# Shaping a minibinder against the repressor KstR

The starting design is a 76-residue minibinder with three helices, set against KstR, an HTH-type transcriptional repressor from Actinomycetes. Nothing here is measured: every structure and outcome is a computed prediction.

Target sequence: MDSPPTSPTVTTLSEDELSSTAQRERRKRILDATLALASKGGYDAVQMRAVAERADVAVGTLYRYFPSKVHLLVSALAREFEQFEGKRRPLPGDGPSERMHTLLTQITRMMQRDPLLTEAMTRAFMFADASAAAEVDRVGKVMDRVFARAMSDGEPSERDLAIARVISDVWLSNLVAWLTRRASATDVTARLELTVDLLLSDRQ

Starting design: QISFSDFFRFKRDLFANDDEASFKKKRDEYKKAYEAFQKQYGLDGFEFDDNMTLKEMKELYRKMMEQFFKNSPFSQ

This is the structural model for those sequences.
């Protein structure tokens, strides 16, 4: 009567493989919920309980994946920039000036298309602490790669990297000016075009 | 004046720092950076004590950022 179940040896997915798949799906639902809430209501609408409810996960599960709202939003920003990088195709550009104009137009339009989301993610990026350091580094590395590729088809020189960093600083300054009502969308476009023209006039 | 690249570097260094002794060696640099940011963007009400702890400097930074974004048309 008391027979324990016996199982033949079968090939099954490991606990790690099953856990990784489930973790990726939950992580995706959580980030999608975060983006949706931020798009509708900005930084303040992204509350941990609201994210958990929308993502259909327990609040305790949410905190296990993302320890704070800041970590959530910087993780979402990192995913958005990685998707932007992955969707970029090599542009038939004549040189760094044209490639940089194209890059700045594309990334600025992406950010301005959804202003509430952009404010939420940028504000979180500025609030990020050590708990989100890996995600901040992830964003920075994507930006470095993307801007450096505009400066060179191959291995960028140290001067190319320095120019790319200056242009990305100007871009971030103008994004923040726009977010804080110190510049219009048109002002941002004009200032970025001028910056590229001044810095890259001899690099057609 | 302070560029955003320099400001983000100071922010990253501050929040990565768990060592009060290392912070104290750089306290004046953090103070100068945040005073420049405050002046550049017209923030007010933030006073930097020469004896601020690392924890207090982190909290002051957070309060500065809250004021900085408070007037954003997108933060409602």
């Amino acid at each position: 009567m008391d027979s324990p179940p016996t199982s033949p040896t079968v090939t099954t997915l490991s606990e790690d493989e099953l856990s990784s798949t489930a973790q990726r799906e939950r992580r995706k639902r959580i980030l999608d919920a975060t983006l949706a809430l931020a798009s509708k209501g900005g930084y303040d609408a992204v509350q941990m309980r609201a994210v958990a409810e929308r993502a259909d996960v327990a609040v305790g599960t949410l905190y296990r994946y993302f320890p704070s709202k800041v970590h959530l939003l910087v993780s979402a920003l990192a995913r958005e920039f990685e998707q932007f990088e992955g969707k970029r195709r090599p542009l038939p550009g004549d040189g760094p000036s044209e490639r940089m104009h194209t890059l700045l137009t594309q990334i600025t339009r992406m950010m301005q298309r959804d202003p509430l989301l952009t404010e939420a993610m940028t504000r979180a990026f500025m609030f990020a602490d050590a708990s989100a350091a890996a995600e901040v580094d992830r964003v920075g590395k994507v930006m470095d790669r993307v801007f450096a590729r505009a400066m060179s088809d191959g291995e960028p020189s140290e001067r190319d990297l320095a120019i790319a960093r200056v242009i990305s600083d100007v871009w971030l300054s103008n994004l923040v000016a726009w977010l804080t009502r110190r510049a219009s969308a048109t002002d941002v476009t004009a200032r970025l075009e001028l910056t590229v023209d001044l810095l890259l006039s001899d690099r057609q | 004046q302070i560029s955003f690249s320099d400001f983000f570097r100071f922010k990253r260094d501050l929040f990565a720092n768990d060592d009060e002794a290392s912070f104290k060696k750089k306290r004046d640099e953090y103070k100068k950076a945040y005073e420049a940011f405050q002046k550049q963007y017209g923030l007010d009400g933030f006073e930097f004590d020469d004896n601020m702890t690392l924890k207090e400097m982190k909290e002051l930074y957070r309060k500065m950022m809250e004021q900085f974004f408070k007037n954003s048309p997108f933060s409602q």

On binder helix 1, F4 rests on target S173 and V176, F8 on F125, M126 and L172, and F15 on D129, while K11 hydrogen-bonds to the target backbone. On helix 3, binder M65, F68 and F69 gather around target M126. In the loop that follows, binder S72 hydrogen-bonds to the backbone of target L179, and F74 lies across a patch that includes target P115 and W178.

Each round mutates the working design, meaning the best design so far. Mutations are always in the binder.

## Round 1: F8H and R12M

With F8H and R12M in place, the binder is predicted to outbind the starting design. Both sit on helix 1. H8 gives up target L172 but stays on F125 and M126, adding a hydrogen bond to the F125 backbone. Whereas R12 has no stable partner, M12 reaches target A128, A133 and V136, a nonpolar patch that plausibly suits methionine. The two effects cannot be separated, and both mutations enter the working design.

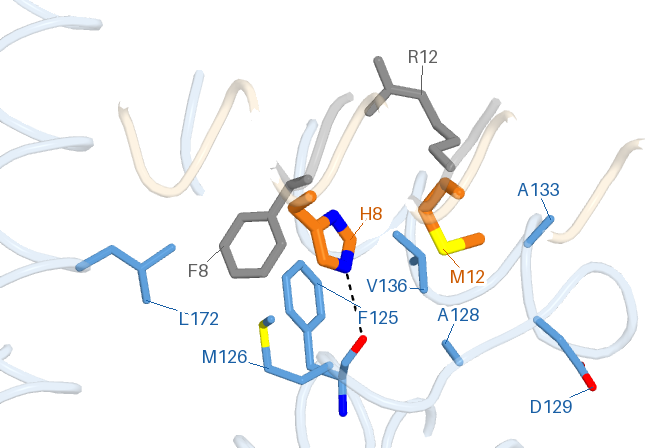
F8H and R12M, with old side chains in gray, new ones in orange, and target residues including F125, M126, A133 and V136 in blue. Each close-up shows one of several predicted models, with close polar atoms joined by dashes; the discussion ignores those that don't recur across predictions.

## Round 2: F68V

With F68V on helix 3, predicted affinity for the target increases. F68 leans on target V176, T180 and R182; V68 instead makes a backbone hydrogen bond to R182. Meanwhile, binder F4 shifts from target M126 and L172 toward A177 and R182. The smaller side chain may leave room for its neighbours to settle. V68 is carried forward.

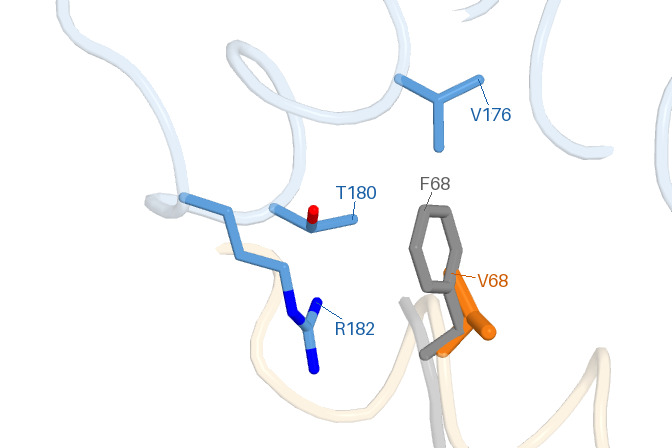
F68V beside target V176, T180 and R182.

## Round 3: F4M

F4M is predicted to disfavor complex formation. On helix 1, the F4 ring covers target S173, V176, A177 and R182. Methionine keeps S173 but otherwise moves to M126, D169 and L172, and the hydrogen bonds from binder S3 and S5 to target S173 disappear. A rigid ring may seat this end of the helix better than a flexible chain does. F4 stays.

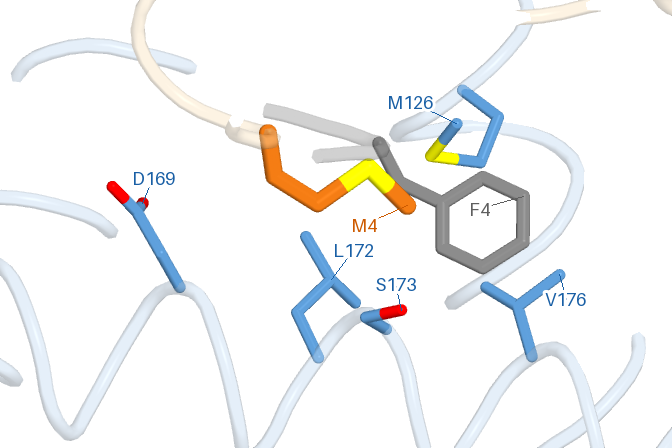
F4M near target M126, D169, L172 and S173, with the old binder laid onto the new pose.

## Round 4: L43Q and E66D

When L43Q and E66D are applied, modelled binding weakens greatly. Loop position 43 only grazes target R182 with either side chain. On helix 3, E66 lies against target F127, whereas the shorter D66 merely brushes F127 and R123. Lost reach could explain the decline, although the loop mutation may also contribute. Neither is kept.

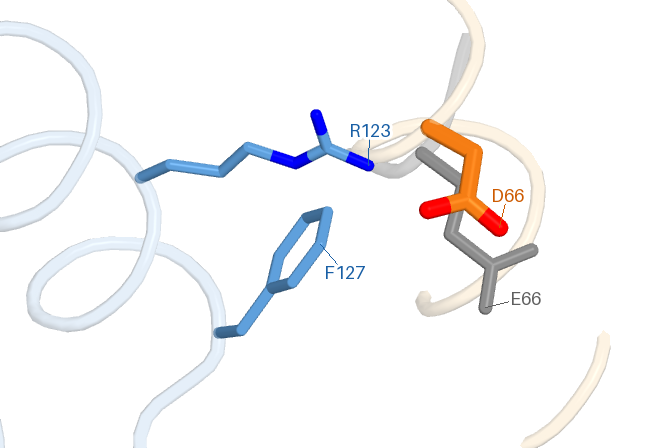
E66D beside target R123 and F127.

## Round 5: F4L and H8M

Together, F4L and H8M on helix 1 sharply weaken predicted binding. L4 meets target M126 and L172 instead of the surface around V176. M8 touches target F125 and M126 just as H8 does, but lacks histidine's polar ring. The salt bridge from binder R9 to target D169 also goes. This round alone cannot divide the blame, and the working design is unchanged.

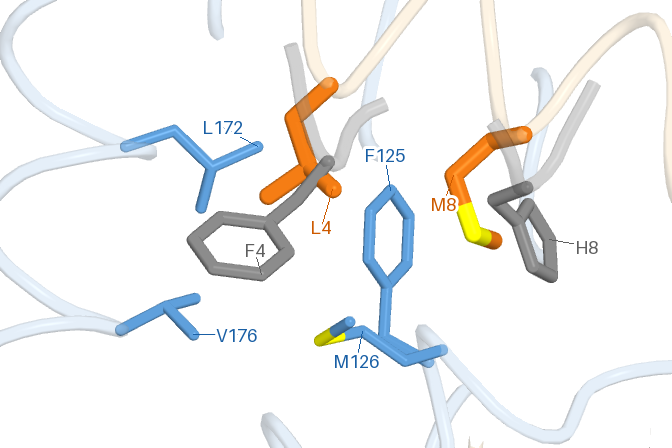
F4L and H8M near target F125, M126, L172 and V176, with the old binder superimposed on the new pose.

## Round 6: M65I

The M65I substitution reduces computed affinity for the target. Both side chains reach from helix 3 to target M126 and F127, so the local contacts do not explain the loss. Elsewhere, binder F4 leaves target A177 and R182, hinting that branched isoleucine alters how the binder sits. M65 is retained.

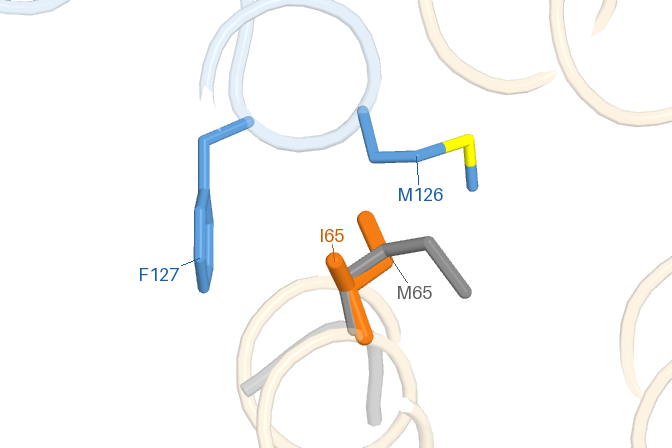
M65I beside target M126 and F127.

## Round 7: F15K

With F15K in place, the binder is expected to fall far short of the working design. F15, on helix 1, covers the target loop at A128 and D129. Lysine might seem a natural partner for that aspartate, yet it finds no lasting contact. The loop apparently gains more from a broad ring than from a mobile charge. F15 stays.

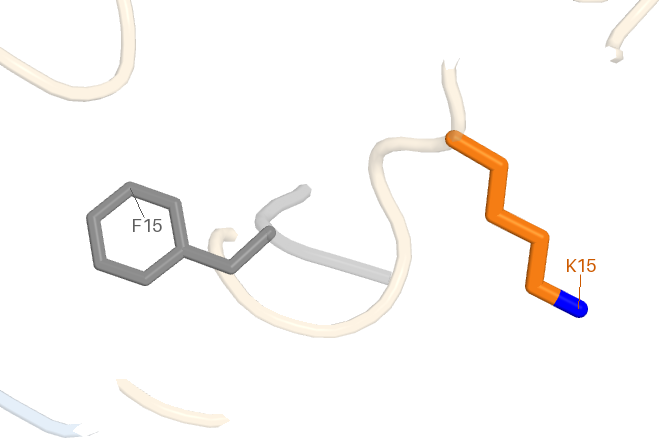
F15K, with the old binder laid onto the new pose and no target residue near enough to draw.

## Round 8: M12A

With M12A, affinity is predicted to drop steeply. M12 extends from helix 1 to target A128, A133 and V136. The mutant cannot be placed reliably on the target, so its contacts are unknown, but alanine is probably too short to span this patch. The mutation is discarded.

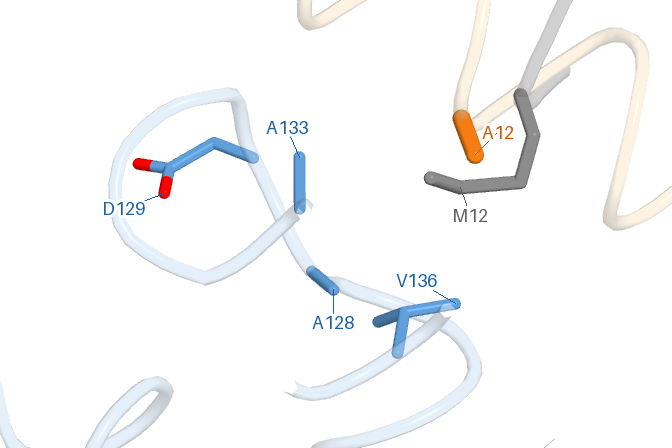
M12A with target A128, D129, A133 and V136.

## Round 9: S72M

S72M is expected to strongly disfavor complex formation. In the loop after helix 3, serine hydrogen-bonds to the backbone of target L179. Methionine touches target E119, L179 and T180 but has no hydroxyl to donate that bond. Wider contact seems a poor exchange for a small, well-placed polar group. S72 remains.

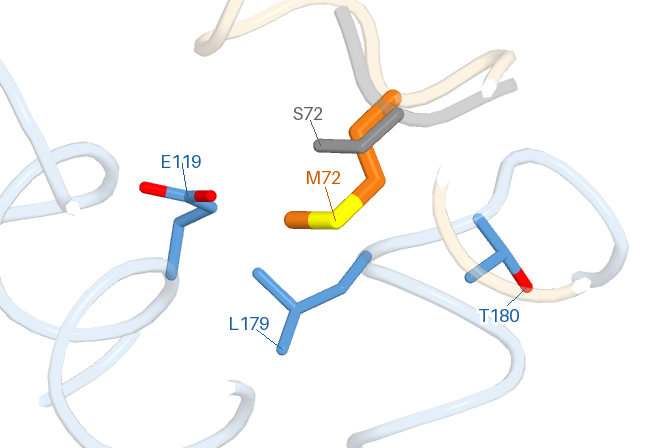
S72M beside target E119, L179 and T180.

## Round 10: S72Y

When S72Y is applied, predicted binding becomes much weaker. No dependable pose emerges to show what replaces the bond to target L179. Tyrosine has a hydroxyl, but carries it at the far end of a bulky ring. Together with the methionine result, this suggests that the loop needs a short donor here, and the working design keeps serine.

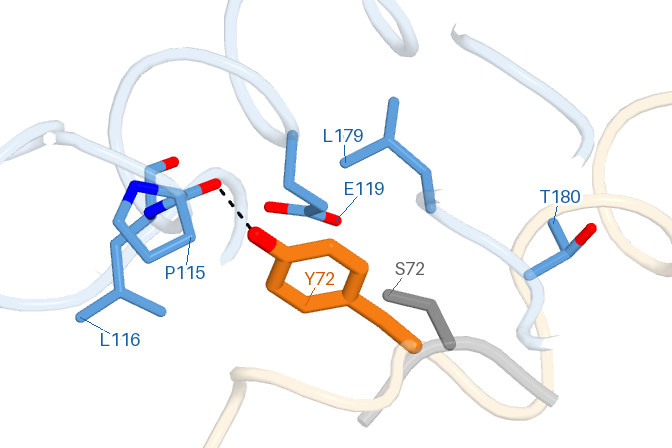
S72Y with target P115, L116, E119, L179 and T180.

## Round 11: M12T and F69Y

Combining M12T and F69Y severely weakens computed binding. In the working design, M12 fills the patch around target A133, while F69, on helix 3, contacts target R123, M126 and T180. The mutant's placement is uncertain. Threonine may be too short, as alanine seems to be, or the tyrosine hydroxyl may be hard to bury. Both mutations are dropped.

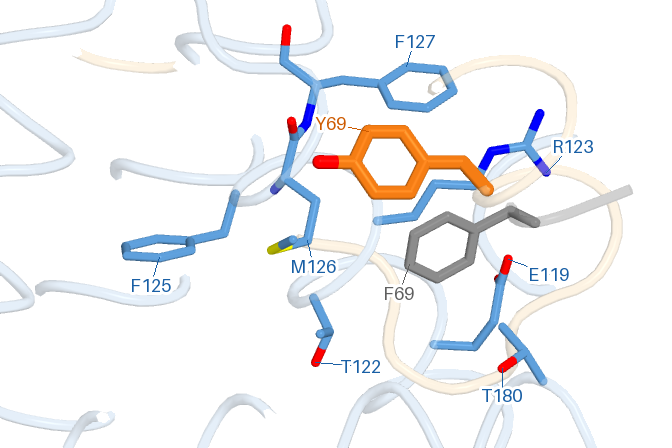
F69Y among target residues including R123, M126 and T180, with the variant laid onto the earlier design's pose.

## Round 12: M65G and F74V

The M65G and F74V substitutions greatly reduce predicted affinity. M65 normally lies on target M126 and F127, and loop residue F74 on target P115, E119 and L179. The mutant has no trustworthy bound structure. Both mutations remove nonpolar surface, and glycine may also loosen helix 3, so either could be responsible. Neither is adopted.

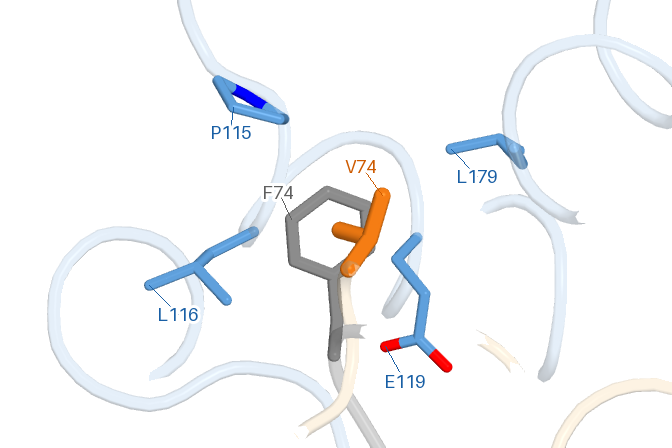
F74V with target P115, L116, E119 and L179.

## Round 13: F4L

With F4L alone, the binder is predicted to underperform the working design. Leucine keeps target S173 and V176 but, like methionine, loses A177 and R182 while picking up M126 and L172. This again points to a preference for the aromatic ring. The loss is milder than in round 5, suggesting that H8M adds a cost of its own there. F4 stays.

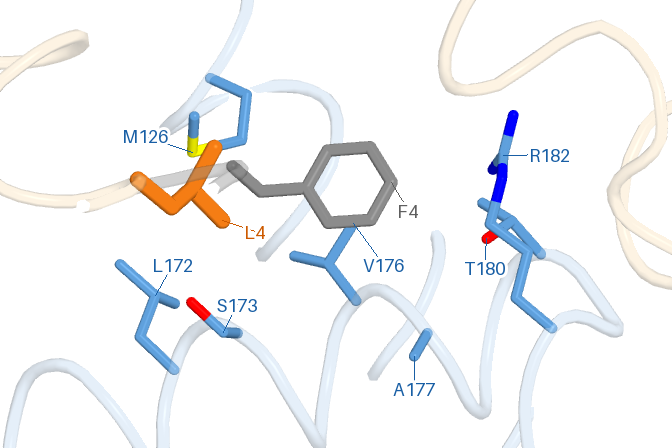
F4L among target residues including M126, L172, S173 and V176.

## Round 14: F74Y

With F74Y, affinity for the target is expected to rise. Tyrosine preserves this loop position's contacts with target P115, E119 and L179, and reaches L116 and W178, which F74 touches in the starting design but not in the working design. No hydrogen bond appears for the new hydroxyl, so a better fit of the ring is the likelier explanation. Y74 joins the working design.

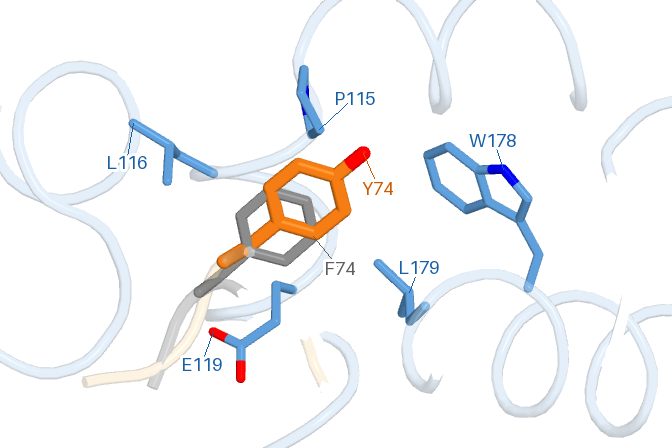
F74Y beside target P115, L116, E119, W178 and L179.

## Round 15: S3L

S3L is predicted to disfavor complex formation heavily. Just ahead of helix 1, S3 now only skims target S173, and leucine does little more at target V166. Such faint contacts hardly explain the loss. The effect may be indirect, since binder F4 loses target A177 and R182, and binder S5 loses its hydrogen bond to the backbone of target D169. S3 is retained.

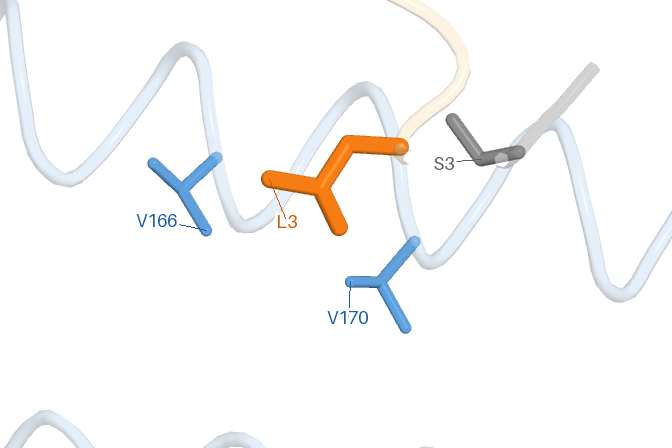
S3L near target V166 and V170, with the old binder superimposed on the new pose.

## Round 16: Y41Q

When Y41Q is applied, modelled binding weakens considerably. Y41, on helix 2, lies against target R182, and glutamine replaces that packing with a hydrogen bond. Binder F4 also loses target A177 and R182. The tyrosine ring may support the arginine in a way that a hydrogen bond cannot. Y41 stays.

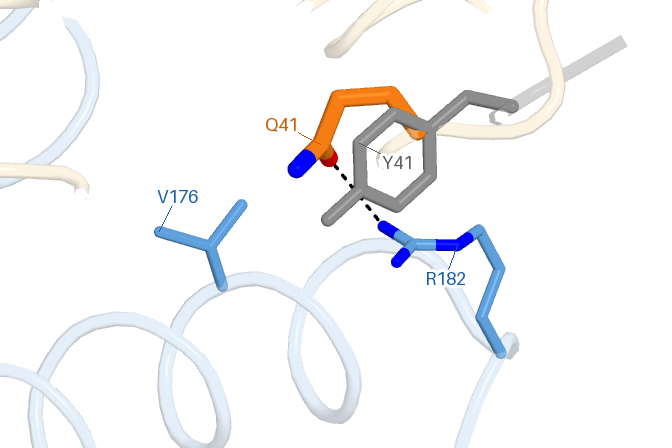
Y41Q beside target V176 and R182.

## The final design: F8H, R12M, F68V and F74Y

The best design overall is the one from round 14. It is predicted to bind far better than the starting design, and its interface is modelled with confidence.

Final sequence: QISFSDFHRFKMDLFANDDEASFKKKRDEYKKAYEAFQKQYGLDGFEFDDNMTLKEMKELYRKMMEQVFKNSPYSQ

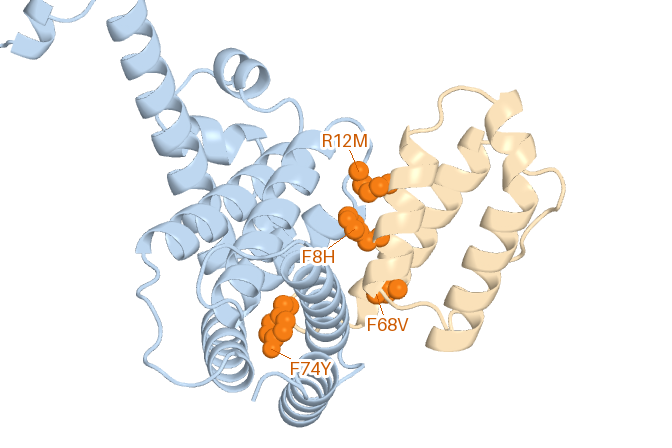
The whole final complex, with the target in pale blue, the binder in pale orange, and side chains that differ from the start as orange spheres.

## What KstR wants from a binder

On helix 1, the predictions favor phenylalanine at position 4 against target V176 and A177, a long nonpolar side chain at 12 near target A133, and a ring at 15 over target D129. Histidine appears suitable at 8, although it is never varied alone. Polar contacts accompany this packing: binder S5 and R9 engage target D169, and binder K11 bonds to the target backbone around M126.

Elsewhere, they favor tyrosine at 41 against target R182, methionine at 65 on target M126 and F127, and compact valine at 68. Binder E66 and F69 seem worth keeping, though the evidence comes from paired mutations. The closing loop does best with serine at 72, bonded to the backbone of target L179, and tyrosine at 74, on the patch around target W178.

The predictions argue against adding bulk at binder positions 3 and 72, shortening 12, or removing the rings at 4, 15 and 41, even when the replacement offers a complementary charge or a new hydrogen bond.